Editing an antibody Fv against a Suillus DRBM domain-containing protein

The target is a DRBM domain-containing protein from Suillus: MSRYTIALNNHYQSRRRLHAVTWAEVQSGPPHALSWTMTCKVEGEVISTATANQKGVAKEEAARIACERLGIN

The starting Fv, numbered sequentially along each chain: VH: QVQLVQSGAEVKKPGASVKVSCKASGYDFTKKIIHWVRQAPGQGLEWMGETTPVLSSPTYNEKFKGKATMTRDTSTSTAYMELSSLRSEDTAVYYCTIEGGGGKGLEYWGQGTLVTVSS VL: DIVMTQTPLSLSVTPGQPASISCRSSQSLVDISGNSLLEWYLQKPGQSPKLLIYKASNRASGVPDRFSGSGSGTGFTLKISRVEAEDVGVYYCFQLYGETPTFGGGTKLEIK

Modelled complex:
């Protein structure tokens, strides 16, 4: 379920022991139709952004993109 | 077919600089972590640092901060490592290598570039 | 830095006989998923290093099944069940776990 988020964290937390992955989140839309935009940053640099109706789904998609761009896959 | 082809051997005097190139083919250069490893004559392997695609700053072995500068040129699929203020102890073979996905370590290696520093 | 200690420094093996190389790390190499992030490389004479084993026990693509890795945490072993002439070279263990990845000092394998 959190396959890419786990892979991303495992790569940076255990391997580098440096500044870890950080996240920014933006919620938008009315309460009955919330939209979540999750932004993945690594060492202060924006790596990926994704939007979905649930925060966990947006985070996992952003993590998937981040893993690809960071060469983790 | 993944290939890493490095620039040819160099002979330098102390105090000079050298820039080793590592041209990649057979994979998406923008999606792989590239490491640099050195081997002094008759000695073992020593990790020098890495560049991660999409990140602006390399990660260096502290021993080589200020000595090595690692860069990428995406338009030519080429990684570079520049060594400054060369000394005789910098004489070594320098390898570029690609980290495999899925935690597979240093999967593909260049042929190595011998840098000889002598007066 | 994590210190990687290999033993023996060298060994001389009759073809067809087994060989065993040890590597010990000064710190545990276990990640949060339970993998031991220990790799084995072979550098044949005049060649670049080649990956043999990753995550302590997984053979890399194209590596013969006479090579096996074992161990976890801080103690690791590379075994060759039947040494062949093509196995000559220097074997290195390597960790890509700590802040500074480090190699062991190497083990030279020769044919008797």
């Amino acid at each position: 379920m959190s396959r890419y988020t786990i892979a991303l964290n495992n790569h940076y937390q255990s391997r580098r022991r440096l500044h870890a992955v950080t996240w920014a989140e933006v919620q938008s839309g009315p309460p009955h139709a919330l939209s979540w935009t999750m932004t993945c940053k690594v060492e202060g640099e924006v790596i990926s952004t994704a939007t979905a109706n649930q925060k966990g789904v947006a985070k996992e998609e952003a993590a998937r993109i981040a893993c690809e761009r960071l060469g983790i896959n | 077919q993944v290939q890493l082809v490095q620039s040819g051997a160099e002979v330098k005097k102390p105090g000079a600089s050298v820039k080793v190139s590592c041209k990649a083919s057979g994979y998406d250069f923008t999606k792989k972590i590239i490491h640099w490893v050195r081997q002094a004559p008759g000695q073992g392997l020593e990790w020098m640092g890495e560049t991660t695609p999409v990140l602006s700053s390399p990660t260096y072995n502290e021993k080589f901060k200020g000595k090595a500068t690692m860069t990428r040129d995406t338009s030519t699929s080429t990684a570079y490592m520049e060594l400054s203020s060369l000394r005789s102890e910098d004489t070594a073979v320098y390898y570029c290598t690609i980290e495999g996905g899925g935690g597979k370590g240093l999967e593909y290696w260049g042929q190595g570039t011998l840098v000889t520093v002598s007066s | 830095d994590i210190v990687m200690t290999q033993t023996p420094l060298s060994l001389s093996v009759t073809p067809g006989q087994p060989a065993s190389i040890s590597c010990r790390s000064s710190q545990s190499l276990v990640d949060i998923s339970g993998n031991s992030l220990l790799e084995w490389y072979l550098q044949k004479p005049g060649q670049s290093p080649k990956l043999l084993i990753y995550k302590a026990s997984n053979r890399a693509s194209g590596v013969p099944d006479r090579f096996s890795g074992s161990g976890s945490g801080t103690g690791f072993t590379l075994k060759i069940s039947r040494v062949e002439a093509e196995d000559v070279g220097v074997y290195y263990c390597f960790q890509l776990y700590g802040e500074t990845p480090t190699f062991g000092g190497g083990t030279k394998l020769e044919i008797k």

All structures and outcomes here are computed predictions and may not reflect real binding.

Does combining VH K32R and L55I with VL L37N and Y97F disrupt association with the target?

Result: No, predicted association is about the same, so the starting design remains the parent. VH Arg32 gains a hydrogen bond to target Asn73, and VL Phe97 a backbone hydrogen bond to target Arg15. These may be offset by losses: VH Ile55 no longer rests against target Glu45, and VL Asp31 gives up its hydrogen bond to target Asn10.

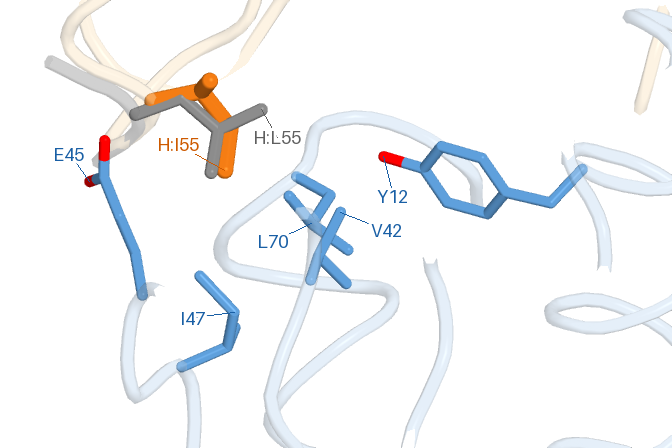
VH L55I near target Val42, Glu45 and Leu70, with the old side chain gray, the new one orange and target residues blue. Only one of the repeated predictions is pictured each time, with dashes for its possible hydrogen bonds; only those that persist from model to model count as bonds in the text.

Is a mutant with VH K32G, L55F and T59V plus VL Y97V expected to keep, gain or lose binding?

Result: Likely to lose a great deal. The model cannot place it reliably. Phenylalanine may crowd the site VH Leu55 occupies against target Val42, Glu45 and Leu70, or valine may poorly replace the ring of VL Tyr97 beside target Ser14.

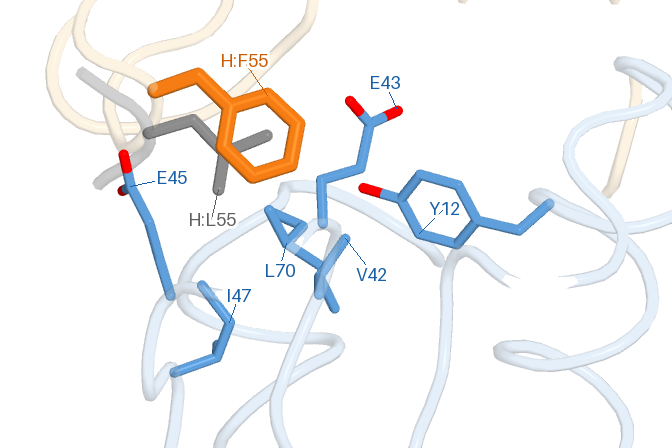
VH L55F with target Val42, Glu45 and Leu70.

Do VL L96A and Y97F leave affinity intact?

Result: No, predicted affinity drops. Phe97 again makes its backbone bond to target Arg15, but Ala96 only grazes that arginine, which Leu96 lay against. VL Asp31 also loses its bond to target Asn10. Either loss could contribute.

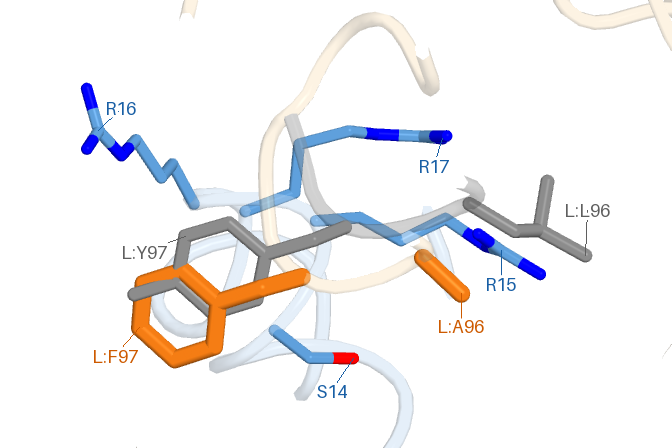
VL Y97F and L96A beside target Ser14 and Arg15.

Do VL I32L and L96V compromise recognition of the target?

Result: Yes, modelled recognition suffers. Leu32, in CDR-L1, adds contact with target Asn9 and a backbone bond to Asn10. However, the shorter Val96 falls away from target Arg15, and the VL Asp31 bond disappears again.

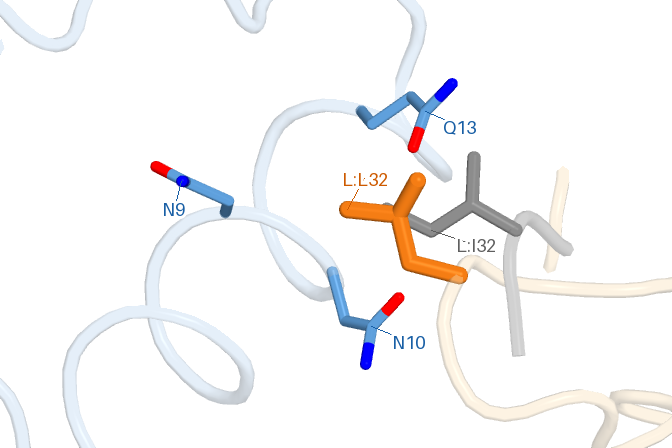
VL I32L against target Asn9, Asn10 and Gln13.

After VH S57K and VL Y97F, does the Fv bind more or less avidly?

Result: More avidly, the model predicts, and this mutant becomes the parent. Phe97, in CDR-L3, keeps tyrosine's contact with target Ser14 and adds the backbone bond to Arg15, while VH Thr59 gains a hydrogen bond to target Arg17. Lys57 offers a complementary charge to target Glu45 but, like serine, only brushes it. Neither edit can be credited alone.

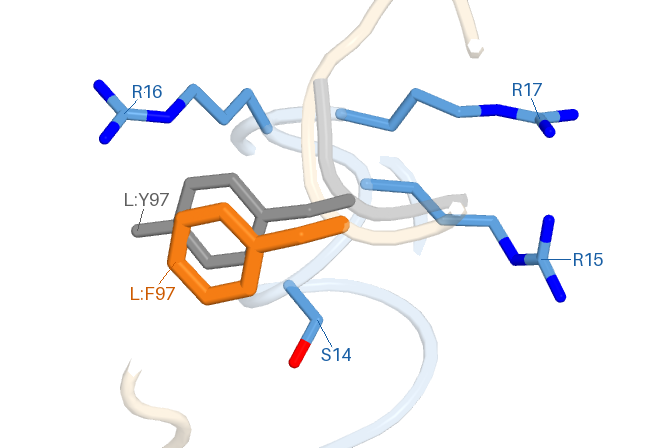
VL Y97F beside target Ser14, Arg15 and Arg16.

Do VH P53D and VL I32E push affinity up or down?

Result: Sharply down in the prediction, with no dependable binding arrangement. In the parent, VH Pro53 meets target Leu70 and VL Ile32 lies along the helix at target Asn9, Asn10 and Gln13. Both edits put a charge where a nonpolar side chain sat, which is probably costly to bury.

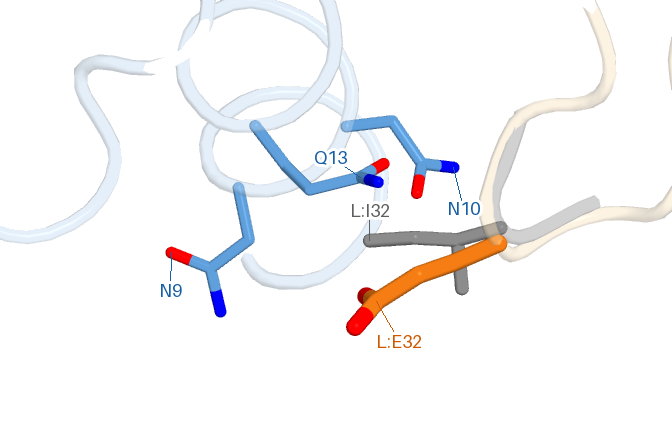
VL I32E with target Asn9, Asn10 and Gln13.

Does combining VH V54A and T59I with VL D31N and I32F disrupt association?

Result: No, association is predicted to improve, and all four edits are carried forward. VL Phe32 shifts from target Asn9 and Asn10 toward Leu18, lying against Gln13 and bonding to it through the backbone. VH Ile59 keeps contact with target Arg17 without threonine's hydrogen bond. VH Ala54 retains target Arg69 but releases Ile47 and Leu70, and VL Asn31 loosens from target Asn10. The ring's broad surface may outweigh those losses.

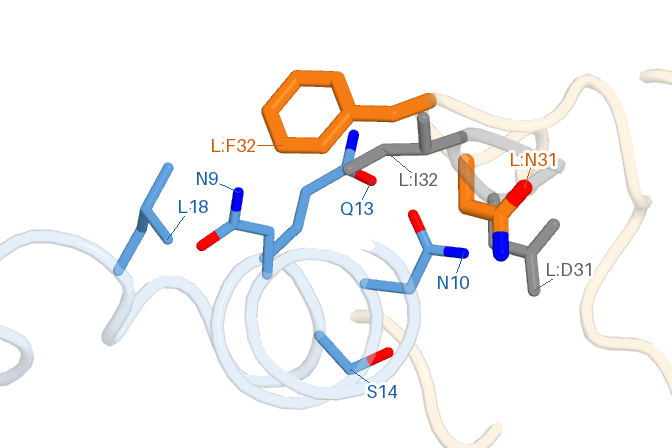
VL I32F and D31N near target Asn10, Gln13 and Leu18.

Is the VH L55S, VL F32S mutant expected to keep, gain or lose binding?

Result: Likely to lose heavily, and its position on the target is uncertain. Serine is probably too small and polar to replace leucine against target Val42 and Leu70, or phenylalanine against target Gln13 and Leu18.

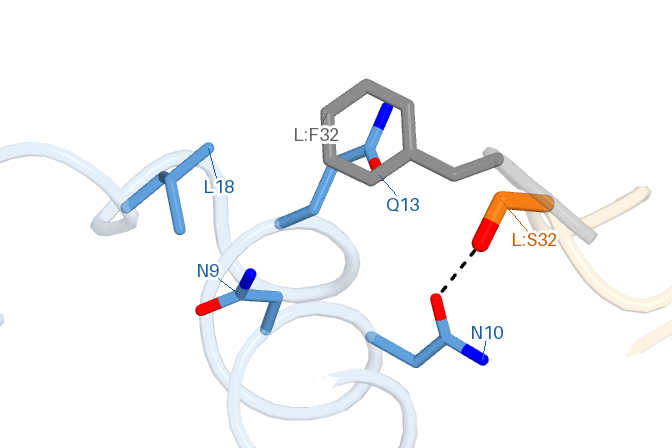
VL F32S with target Gln13 and Leu18.

Do VL F97T and G98D leave affinity intact?

Result: No, computed affinity falls steeply, and no trustworthy complex emerges. Both parent residues form backbone hydrogen bonds with target Arg15. Removing the ring, or restricting glycine's flexible backbone, could upset that pairing.

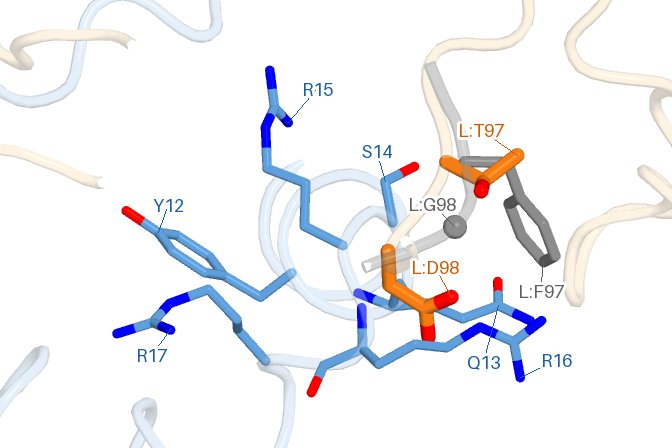
VL F97T and G98D, laid onto the parent's pose, by target Ser14 and Arg15.

Do VH G101Y and VL S33V compromise recognition?

Result: Yes, severely, in a prediction that leaves the docking unresolved. VH Gly101, in CDR-H3, skims target Ile72 and Asn73, where tyrosine may not fit. VL Val33 lacks the hydroxyl with which serine can bond to target Asn10.

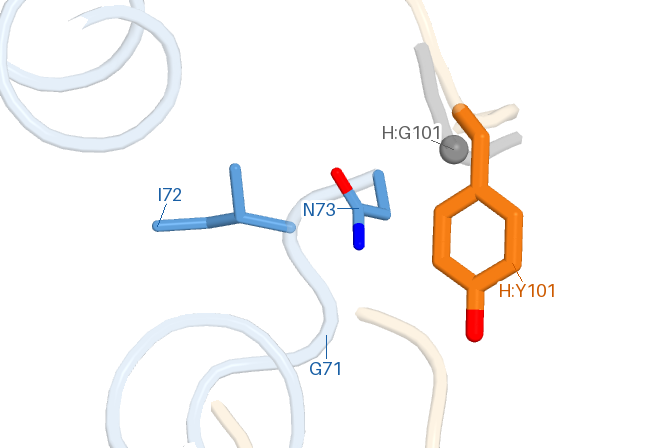
VH G101Y near target Gly71, Ile72 and Asn73.

After VH T52M and VL F97Q, does the Fv bind more or less avidly?

Result: Much less avidly, the model suggests. VH Met52 reaches beyond threonine's partner, target Leu70, to His11, Tyr12 and Ile72. But VL Gln97 loses the Arg15 backbone bond and most of the ring's contact, and VL Leu96 leaves Arg15 too. Weakening this loop's grip may cost more than methionine adds.

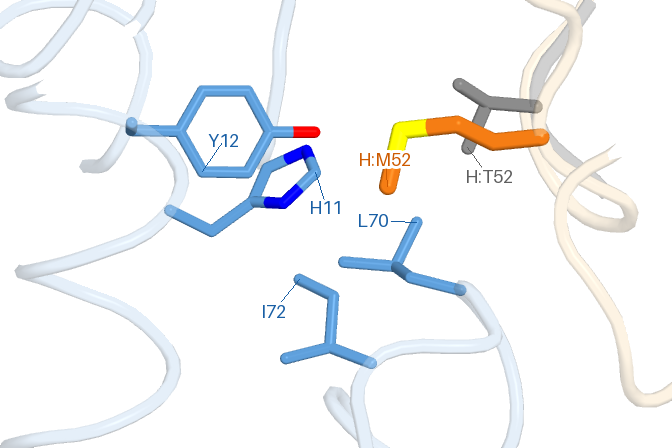
VH T52M among target His11, Tyr12, Leu70 and Ile72.

Do VL F32I and L96D push affinity up or down?

Result: Far down, as modelled. Asp96 forms a salt bridge with target Arg15, yet neighboring VL Phe97 loses its backbone bond to that residue, and Ile32 trades target Leu18 for Asn9. A new charge pair seems unable to compensate.

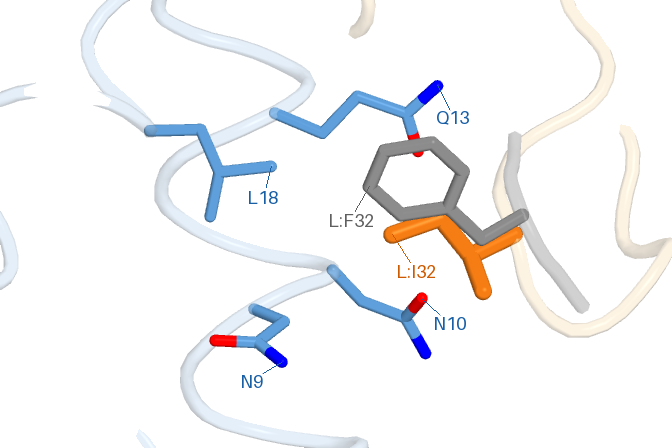
VL F32I with target Asn9, Gln13 and Leu18.

Does combining VH P53L, A54P and S56P with VL S33L disrupt association?

Result: Yes, predicted association is badly disrupted, with no settled placement. The replaced serines made hydrogen bonds, VH Ser56 to target Glu45 and VL Ser33 to target Asn10. Rearranging prolines may also distort CDR-H2 where it meets target Arg69 and Leu70.

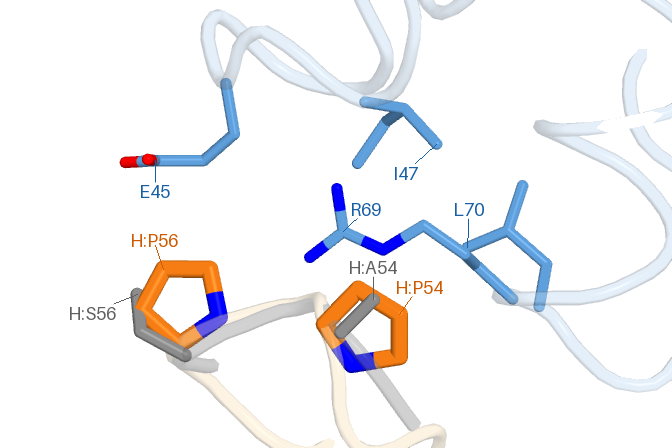
VH A54P and S56P near target Glu45, Arg69 and Leu70.

Is a mutant with VH K31D and K57Y plus VL Q27Y and F97G expected to keep, gain or lose binding?

Result: Likely to lose a lot, and the modelled complex is unreliable. VH Asp31 could repel target Glu68, which lysine contacted. The edits also remove VL Gln27, which bonded to target Arg16, and the VL Phe97 ring, so the cause is unclear.

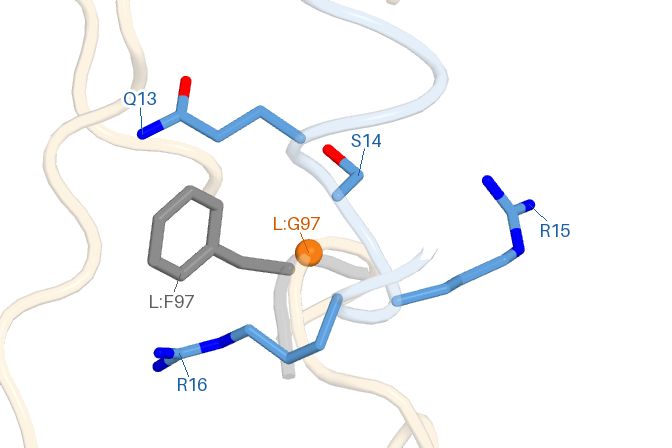
VL F97G, laid onto the parent's pose, by target Gln13, Ser14 and Arg15.

Do VL L37N and L96A leave affinity intact?

Result: Predicted affinity actually increases, and both edits are kept. Asn37 loses leucine's faint contact with target Ser14, Ala96 gives up a backbone bond to Ser14 and close contact with Arg15, and VL Phe32 gains target Asn9. These contacts hardly explain the improvement. L96A appeared earlier in a losing mutant, so its effect may depend on the surrounding edits.

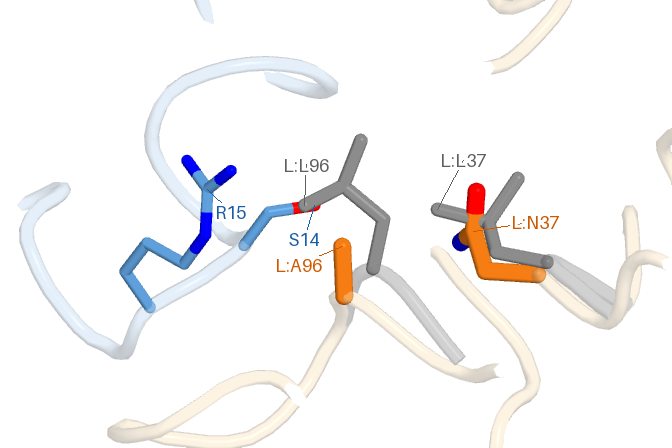
VL L96A and L37N near target Ser14 and Arg15.

This mutant is the best overall, with a confidently modelled interface and predicted binding far better than at the start. It carries VH V54A, S57K and T59I and VL D31N, I32F, L37N, L96A and Y97F.

Its sequence is: VH: QVQLVQSGAEVKKPGASVKVSCKASGYDFTKKIIHWVRQAPGQGLEWMGETTPALSKPIYNEKFKGKATMTRDTSTSTAYMELSSLRSEDTAVYYCTIEGGGGKGLEYWGQGTLVTVSS VL: DIVMTQTPLSLSVTPGQPASISCRSSQSLVNFSGNSNLEWYLQKPGQSPKLLIYKASNRASGVPDRFSGSGSGTGFTLKISRVEAEDVGVYYCFQAFGETPTFGGGTKLEIK

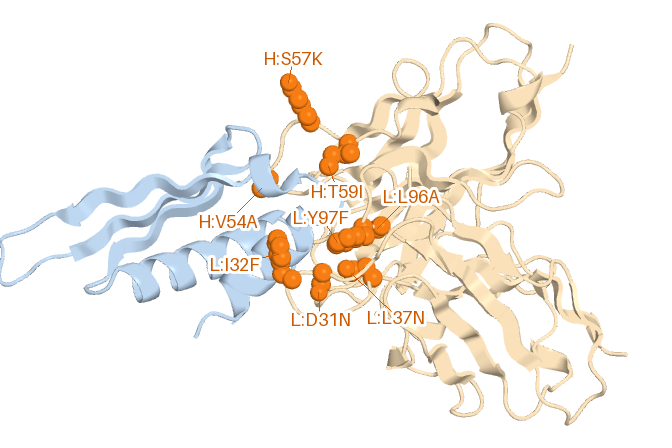
The final complex, target pale blue and Fv pale orange, with side chains that differ from the start as orange spheres.

What does this target want? Around its Arg15, the predictions favor backbone pairing with VL Phe97 and Gly98, and a salt bridge from VH Glu50. Along its first helix, they favor a large nonpolar side chain at VL 32, with phenylalanine spanning target Asn9, Gln13 and Leu18, and VL Ser33 bonding to Asn10. The target's Val42 and Leu70 patch suits nonpolar contact from VH Pro53 and Leu55, while its Glu45 takes hydrogen bonds from VH Ser56 and its Glu68 pairs with VH Lys31. Small side chains can suffice at VH 54 and VL 96.

Since edits always came in groups, the warnings are inferences. The predictions argue against losing the aromatic ring at VL 97, putting small polar or acidic residues on the nonpolar contacts, removing the hydrogen-bonding serines, or replacing the glycines at VH 101 and VL 98.